The target is a DUF4262 domain-containing protein from Amycolatopsis: MCFECENRDRPGYVKRLRAGVADRGWLVQGVAAAGPYPPWAYTIGLSGYGLPELVVTGLPALAAGSLLNTLAARSLHGPPFSAGDRVPLREGPLVEVVELAEPSAHLHFAVALYGPEIRALQAVHADAQGRWPWSSDFRDGEGGQPVLGVRRVR

The starting design is a 90-residue minibinder: NSIYKFIKVPKWKPDMDIDKVADDTIDDIKDFLKENGIDLDEVKDTLKEVIKEFIKFMSKGLMTGMYLRIPLKSGKIQEFSLEEKDEDDN

Modelled complex:
Amino acid sequence: MCFECENRDRPGYVKRLRAGVADRGWLVQGVAAAGPYPPWAYTIGLSGYGLPELVVTGLPALAAGSLLNTLAARSLHGPPFSAGDRVPLREGPLVEVVELAEPSAHLHFAVALYGPEIRALQAVHADAQGRWPWSSDFRDGEGGQPVLGVRRVR
Amino acid sequence: NSIYKFIKVPKWKPDMDIDKVADDTIDDIKDFLKENGIDLDEVKDTLKEVIKEFIKFMSKGLMTGMYLRIPLKSGKIQEFSLEEKDEDDN
């Protein structure tokens, strides 16, 4: 019985996520760093508007949440983002949008609400020197921002 | 081969002792850990730091939940999902 008790609240959490999305438009789910894997975060709720969910990797949770909330609001209230877009931010990093190759492999609670056919876009950010994770010199070669899709060159 | 636990984390308040609240939150799940054969010392430090971070992020309205995985010596994985406690009347 203990295994069933341990898993009992996962369906309840999904119900609370649905209610929260209905109330707020979207929610942000964080994922703590795990060994060599940097922290990351994603939105839950944009799929209900026919929009891709948004993802950030390799930022501290405060910065990740702030960036995702800004971009989600723009996604709902402005032109939709497309892969390859460079997004100007008044305060924040330089961002290039990349479509996720396999969103269902990563965004588990968004898949729980919307099924495996969701779309997702990663807000890929430059470092303080304007370098990108697809360059070997990103963060002086230390990396730390996994890119979960194939960059669209324009 | 994973063990999963939801943790309800108290809402941030201006006079909150975040360190003590994190300790109390972990104390609330000690029976769960014991019933599942999980050594508290394998999970305590990592879980405490993530709870404290989550409380700080809730205070700014940025995240609804936080997920983490902790590999155990047994080969099992302890998974936690954190979420805000329901707002109460007090």
């Amino acid at each position: 019985m203990c295994f069933e008790c341990e898993n009992r609240d996962r369906p309840g959490y999904v119900k609370r996520l649905r209610a929260g999305v209905a109330d707020r438009g979207w929610l942000v789910q964080g994922v703590a760093a795990a060994g060599p894997y940097p922290p990351w975060a994603y939105t839950i709720g944009l799929s209900g508007y026919g929009l891709p969910e948004l993802v950030v990797t390799g930022l501290p949770a405060l910065a990740a949440g702030s960036l995702l909330n800004t971009l989600a609001a723009r996604s709902l209230h402005g032109p939709p983002f497309s892969a390859g877009d460079r997004v100007p931010l008044r305060e924040g990093p330089l961002v290039e949008v990349v479509e996720l190759a396999e969103p269902s492999a990563h965004l588990h609670f968004a898949v729980a609400l919307y099924g495996p056919e969701i779309r997702a876009l990663q807000a890929v950010h430059a470092d303080a020197q304007g370098r990108w994770p697809w360059s070997s010199d990103f963060r002086d070669g230390e990396g730390g921002q996994p890119v979960l899709g194939v960059r669209r060159v324009r | 081969n994973s063990i999963y636990k939801f943790i309800k984390v108290p809402k941030w308040k201006p006079d909150m002792d975040i360190d003590k609240v994190a300790d109390d939150t972990i104390d609330d799940i000690k029976d769960f850990l014991k019933e599942n054969g999980i050594d508290l010392d394998e999970v305590k430090d990592t879980l405490k730091e993530v709870i404290k971070e989550f409380i700080k992020f809730m205070s700014k309205g940025l995240m609804t939940g936080m997920y983490l995985r902790i590999p155990l010596k047994s080969g099992k994985i302890q998974e936690f999902s954190l979420e805000e406690k329901d707002e109460d009347d007090n």

All structures and binding effects described here come from computation, not experiment.

The site centres on a target strand running from Leu27 to Val31. The binder's second strand and the loop before it pair with this segment through backbone hydrogen bonds to target Val28, Gly30 and the adjoining Ala32. On one flank, target Ala61 and Leu62 offer a nonpolar surface to the binder's second helix and that same loop. On the other, the binder's first and third strands meet a charged and aromatic surface formed by target Asp9, Arg10, Tyr13, Arg16 and Phe109. Each variant is made from, and compared with, the best design so far, called the reference.

Introducing asparagine in place of Ser81 increases the binder's predicted affinity. The serine, on the third strand, only grazes target Phe109. Asparagine rests against both Phe109 and Tyr13 of the target and hydrogen-bonds to its Gln29, while binder Phe6 also gains contact with Phe109. The longer polar side chain probably spans a gap that serine cannot. This variant becomes the reference.

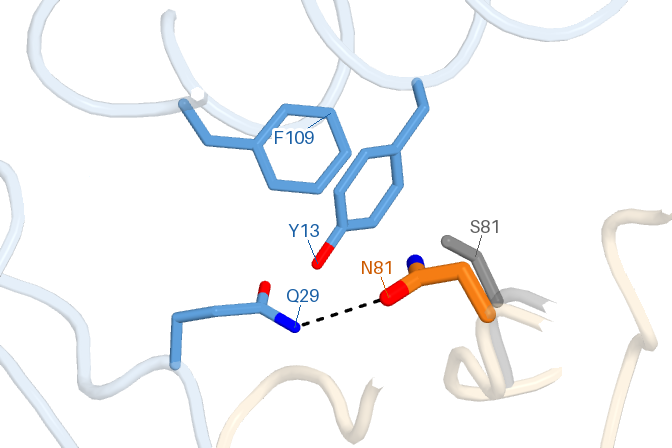
Asparagine (orange) in place of Ser81 (gray), with target Tyr13, Gln29 and Phe109 in blue. Here and below, any dashes link polar atoms that lie close in one sampled model; the text goes by what most predictions agree on, which may be fewer bonds.

The variant with methionine in place of Tyr67 and serine in place of Leu68 is predicted to bind far worse. In the reference, these second-strand residues lie along target Gly30 to Ala32, with Tyr67 supplying backbone hydrogen bonds and covering Val31. The variant cannot be placed reliably on the target, so its contacts offer no explanation, and neither substitution is kept.

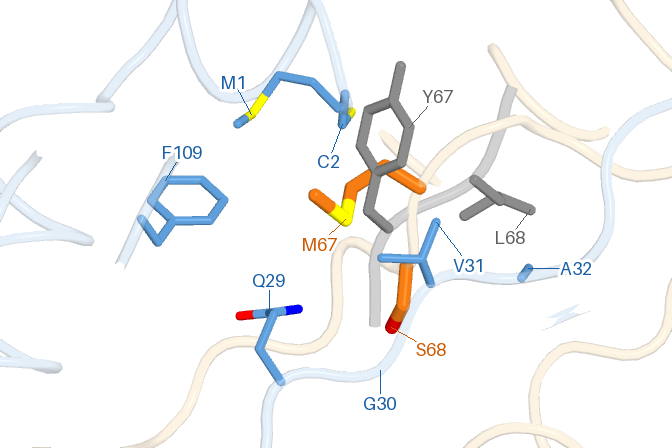
Methionine and serine in place of Tyr67 and Leu68, near target Gly30, Val31 and Ala32.

With histidine in place of Tyr4, computed affinity holds. This first-strand position gives up a backbone hydrogen bond to target Asn7 for glancing contact with target Glu6 and Phe109. Neither ring appears to contribute much in this setting, and the tyrosine stays.

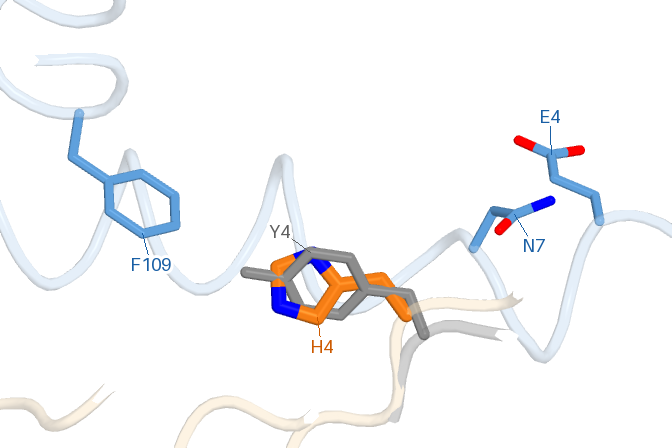
Histidine in place of Tyr4, with target Glu4, Asn7 and Phe109.

The modelled effect of isoleucine in place of binder Gly65 is strongly detrimental. This second-strand residue keeps its backbone bond to target Gly30, adds one to Val28 and presses its new side chain against Gln29. Elsewhere, however, binder Phe6 loses target Asp9, Arg10 and Phe109. Bulk within the paired strands plausibly tilts the binder away from that flank.

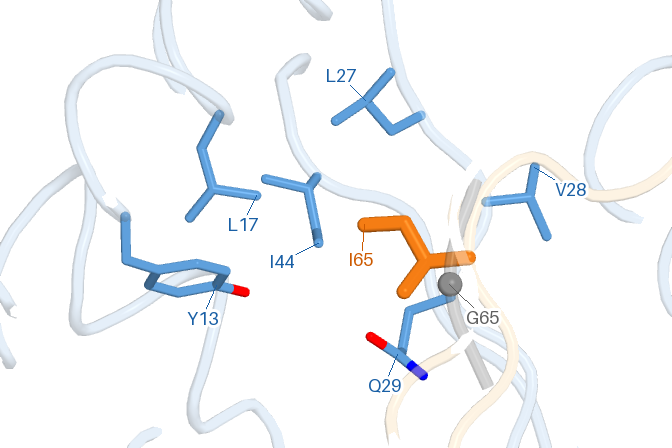
Isoleucine in place of binder Gly65, near target Tyr13, Leu27, Val28 and Gln29.

Serine in place of the same Gly65 seems to hurt predicted binding too, though less severely. It hydrogen-bonds to target Gln29, yet binder Phe6 parts from target Arg10 and Phe109, and binder Asn81 from target Tyr13. Even a small side chain apparently shifts the fit by more than a new bond repays. Glycine is retained.

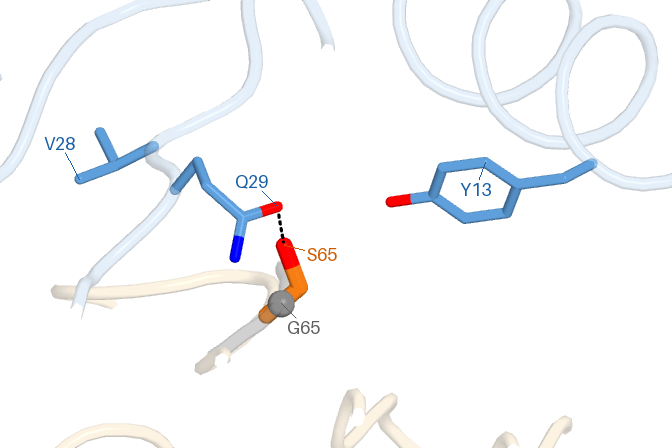
Serine in place of binder Gly65, with target Tyr13, Val28 and Gln29.

Introducing arginine in place of Lys60 leaves expected affinity essentially unchanged. Either residue leans from the second helix onto target Leu62, presumably through the hydrocarbon stem that both possess. The reference keeps lysine.

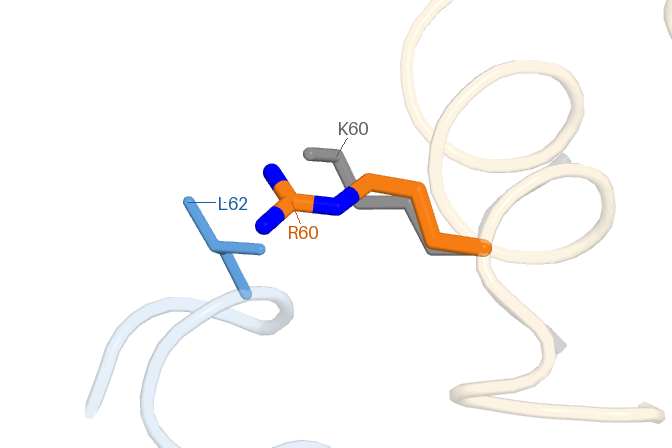
Arginine in place of Lys60, beside target Leu62.

The variant with aspartate in place of Phe6 and leucine in place of Tyr67 is predicted to bind better. On the first strand, Phe6 lies across target Asn7, Asp9, Arg10, Tyr13 and Phe109. Aspartate instead forms a salt bridge with target Arg16 and a backbone hydrogen bond to Asp9, despite their like charges, and binder Tyr4 now settles against Asp9, Arg10 and Phe109. Leu67 preserves the strand pairing but loses contact with target Val31. The two contributions cannot be separated, and both substitutions enter the reference.

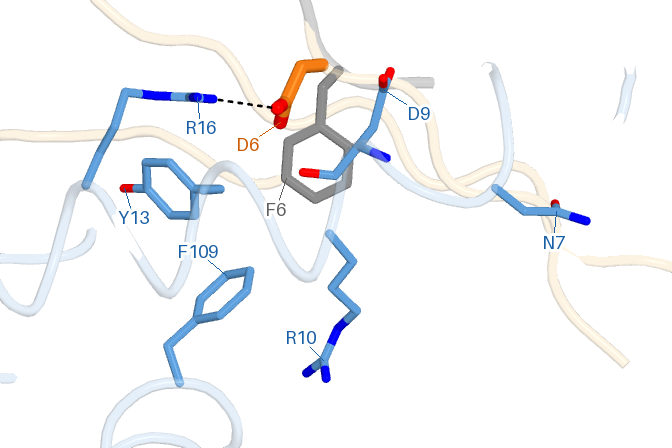
Aspartate in place of Phe6, near target Asp9, Arg10, Tyr13, Arg16 and Phe109.

With alanine in place of binder Leu62, modelled affinity holds. The shortened loop residue no longer reaches target Ser66, but it still touches the target's own Leu62 and Gly65 and keeps a backbone hydrogen bond to target Asn69. Most of the leucine side chain thus seems dispensable, although the substitution is not carried forward.

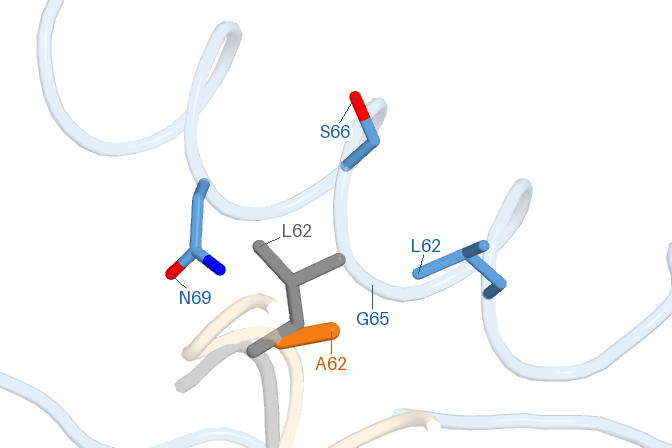
Alanine in place of binder Leu62, with target Leu62, Gly65, Ser66 and Asn69.

The computed effect of glycine in place of Lys5 together with lysine in place of Met63 is strongly detrimental. Glycine removes a salt bridge from the first strand to target Asp9. In the loop, Met63 nestles among target Val28, Gly30 and Ala61, whereas lysine leaves that patch for target Arg24. Burying a charge is costly and glycine tends to loosen a strand, so either could be responsible. Both are dropped.

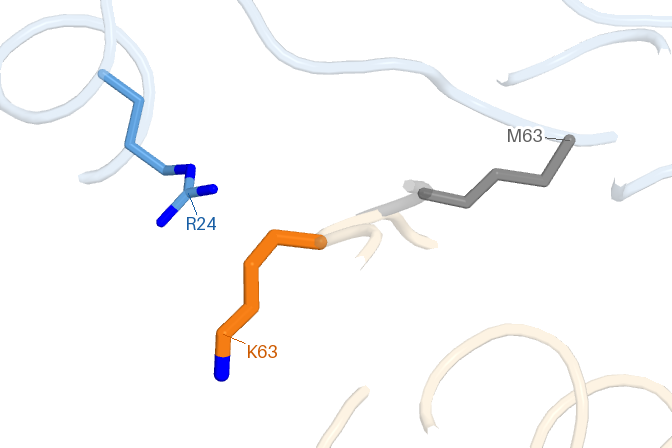
Lysine in place of Met63, near target Arg24, with the old binder laid onto the new pose.

Leucine in place of Tyr4, combined with tyrosine in place of Lys8, seems to hurt predicted binding greatly. Leucine only brushes target Phe109 and forfeits the ring's contacts with target Asp9 and Arg10. Further along the first strand, Tyr8 replaces a like-charge approach to target Arg16 with a hydrogen bond, but binder Lys5 and Asp6 lose their bonds to Asp9. The loosened hold around Asp9 may outweigh that local gain, and the reference stands.

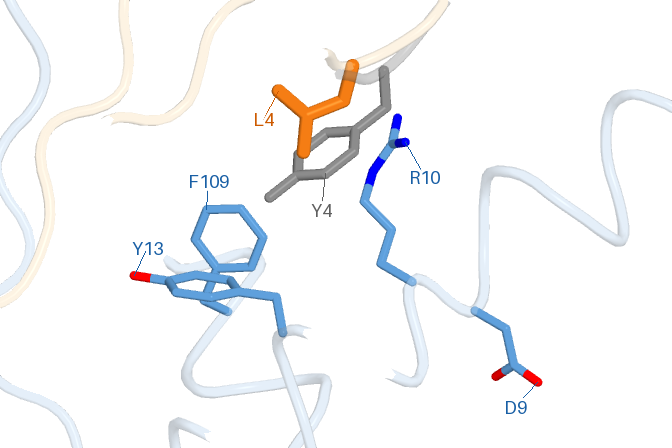
Leucine in place of Tyr4, with target Asp9, Arg10, Tyr13 and Phe109.

Introducing isoleucine in place of Met63 and methionine in place of Leu67 leaves predicted affinity about the same. Isoleucine stays on target Val28 and Ala61, while methionine maintains the strand pairing and reaches target Val31 and Phe109. Neither is adopted, but both positions seem to accept other nonpolar residues. This casts suspicion on Ser68 in the earlier Met67 variant, although the backgrounds differ.

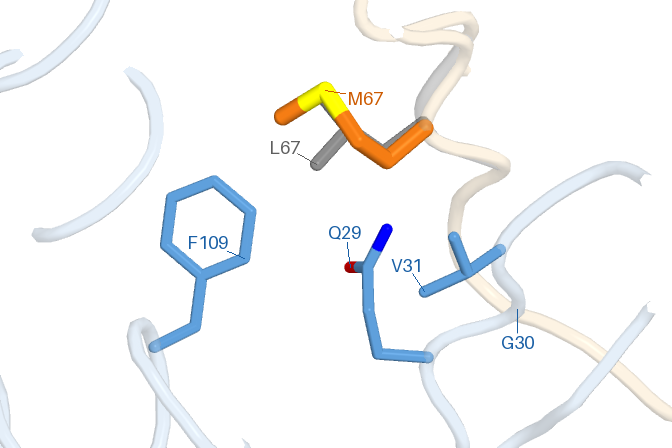
Methionine in place of Leu67, with target Gln29, Gly30, Val31 and Phe109.

The variant with phenylalanine in place of Tyr4 and serine in place of Asn81 is computed to bind far worse. Phenylalanine retains the tyrosine's contacts and adds target Glu6 and Tyr13. Serine touches Tyr13 but loses target Phe109 and the hydrogen bond to Gln29. Since asparagine on its own outperforms serine, its removal is the likelier cause, though the missing tyrosine hydroxyl may also count. The variant is set aside.

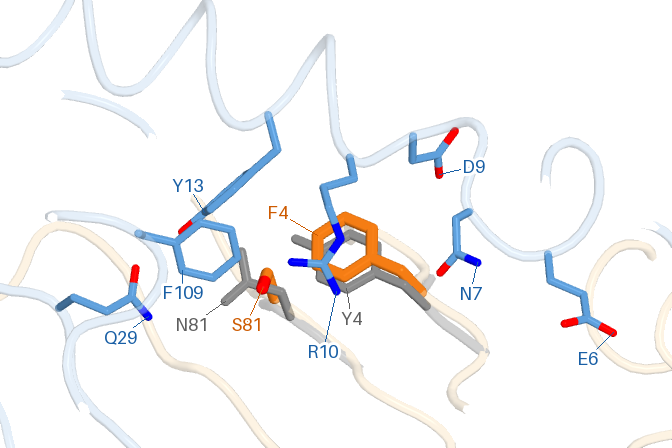
Phenylalanine and serine in place of Tyr4 and Asn81, near target Asp9, Arg10, Tyr13, Gln29 and Phe109.

As a result of asparagine in place of Asp6 and valine in place of Phe57, expected affinity increases. The neutral amide gives up the salt bridge to target Arg16, but ends the like-charge pairing with target Asp9 and hydrogen-bonds to its backbone. On the second helix, valine touches target Leu62 as well as Ala61, and binder Glu53 gains a hydrogen bond to the Ala61 backbone, perhaps because the smaller residue lets the helix approach. Binder Lys5 loses its salt bridge to Asp9. Either substitution may supply the benefit, and both pass into the reference.

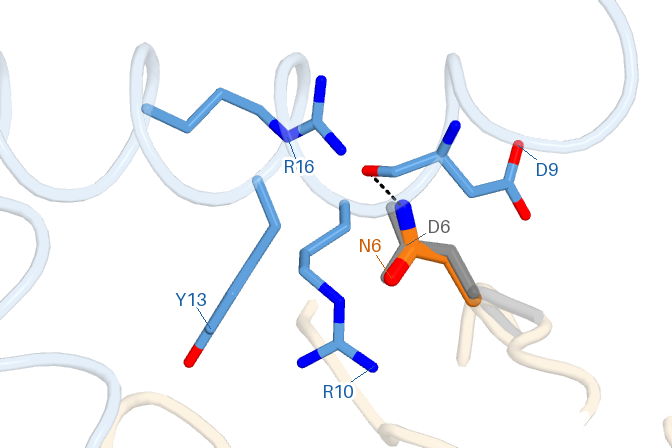
Asparagine in place of Asp6, with target Asp9, Arg10, Tyr13 and Arg16.

The modelled effect of asparagine in place of Glu79 and lysine in place of Glu83 is neutral. The third strand loses its salt bridges to target Arg10 and Arg16, and Lys83 brings a positive charge near the latter. Binder Glu84 and Asp86 engage Arg16 instead, which may compensate. Both glutamates remain in the reference.

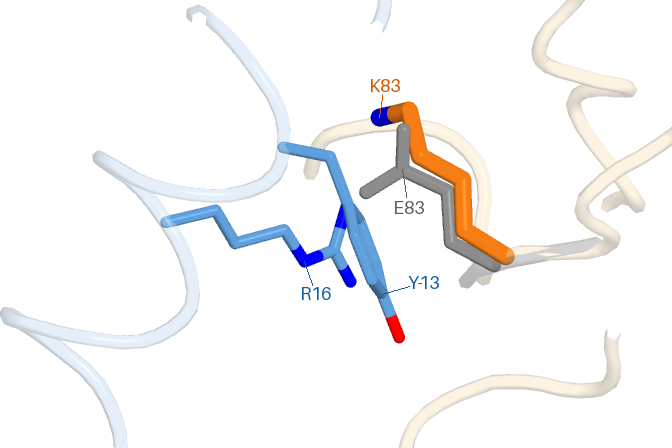
Lysine in place of Glu83, with target Tyr13 and Arg16.

Leucine in place of Asn6 seems not to matter for predicted binding. The backbone hydrogen bond to target Asp9 survives, and new contact with target Tyr13 may offset the lost side-chain bond. Asparagine is retained.

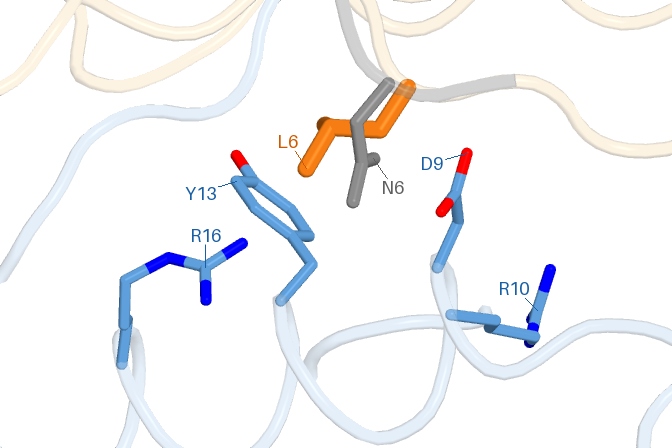
Leucine in place of Asn6, with target Asp9, Arg10, Tyr13 and Arg16.

The best design overall carries Asn6, Val57, Leu67 and Asn81. It is predicted to bind far better than the start, and its interface is modelled with confidence.

Its sequence is: NSIYKNIKVPKWKPDMDIDKVADDTIDDIKDFLKENGIDLDEVKDTLKEVIKEFIKVMSKGLMTGMLLRIPLKSGKIQEFNLEEKDEDDN

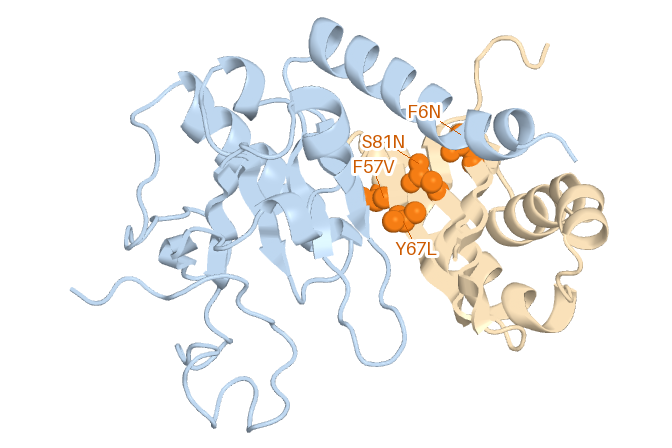
The final complex, with the target pale blue, the binder pale orange and the side chains that differ from the start as orange spheres.

The predictions favor a binder whose residues 64 to 67 pair, backbone to backbone, with target Val28, Gly30 and Ala32. Binder position 65 is best left as glycine, whereas position 67 appears to accept several large, mostly nonpolar side chains. Toward target Val28 and Ala61, the favored designs present a nonpolar residue at position 63, either methionine or isoleucine, and the best has a compact valine at 57. Binder positions 60 and 62 tolerate arginine and alanine, respectively.

On the other flank, the clearest preference is for asparagine at binder position 81, which reaches target Gln29 while touching Tyr13 and Phe109. Tyrosine at position 4 and an uncharged asparagine or leucine at 6 accompany the best results, and individual salt bridges seem replaceable. The predictions argue against a side chain at 65 or a shorter one at 81. With less certainty, because the evidence comes from paired substitutions, they also discourage a charge at 63, glycine at 5, serine at 68, and leucine at 4 together with tyrosine at 8.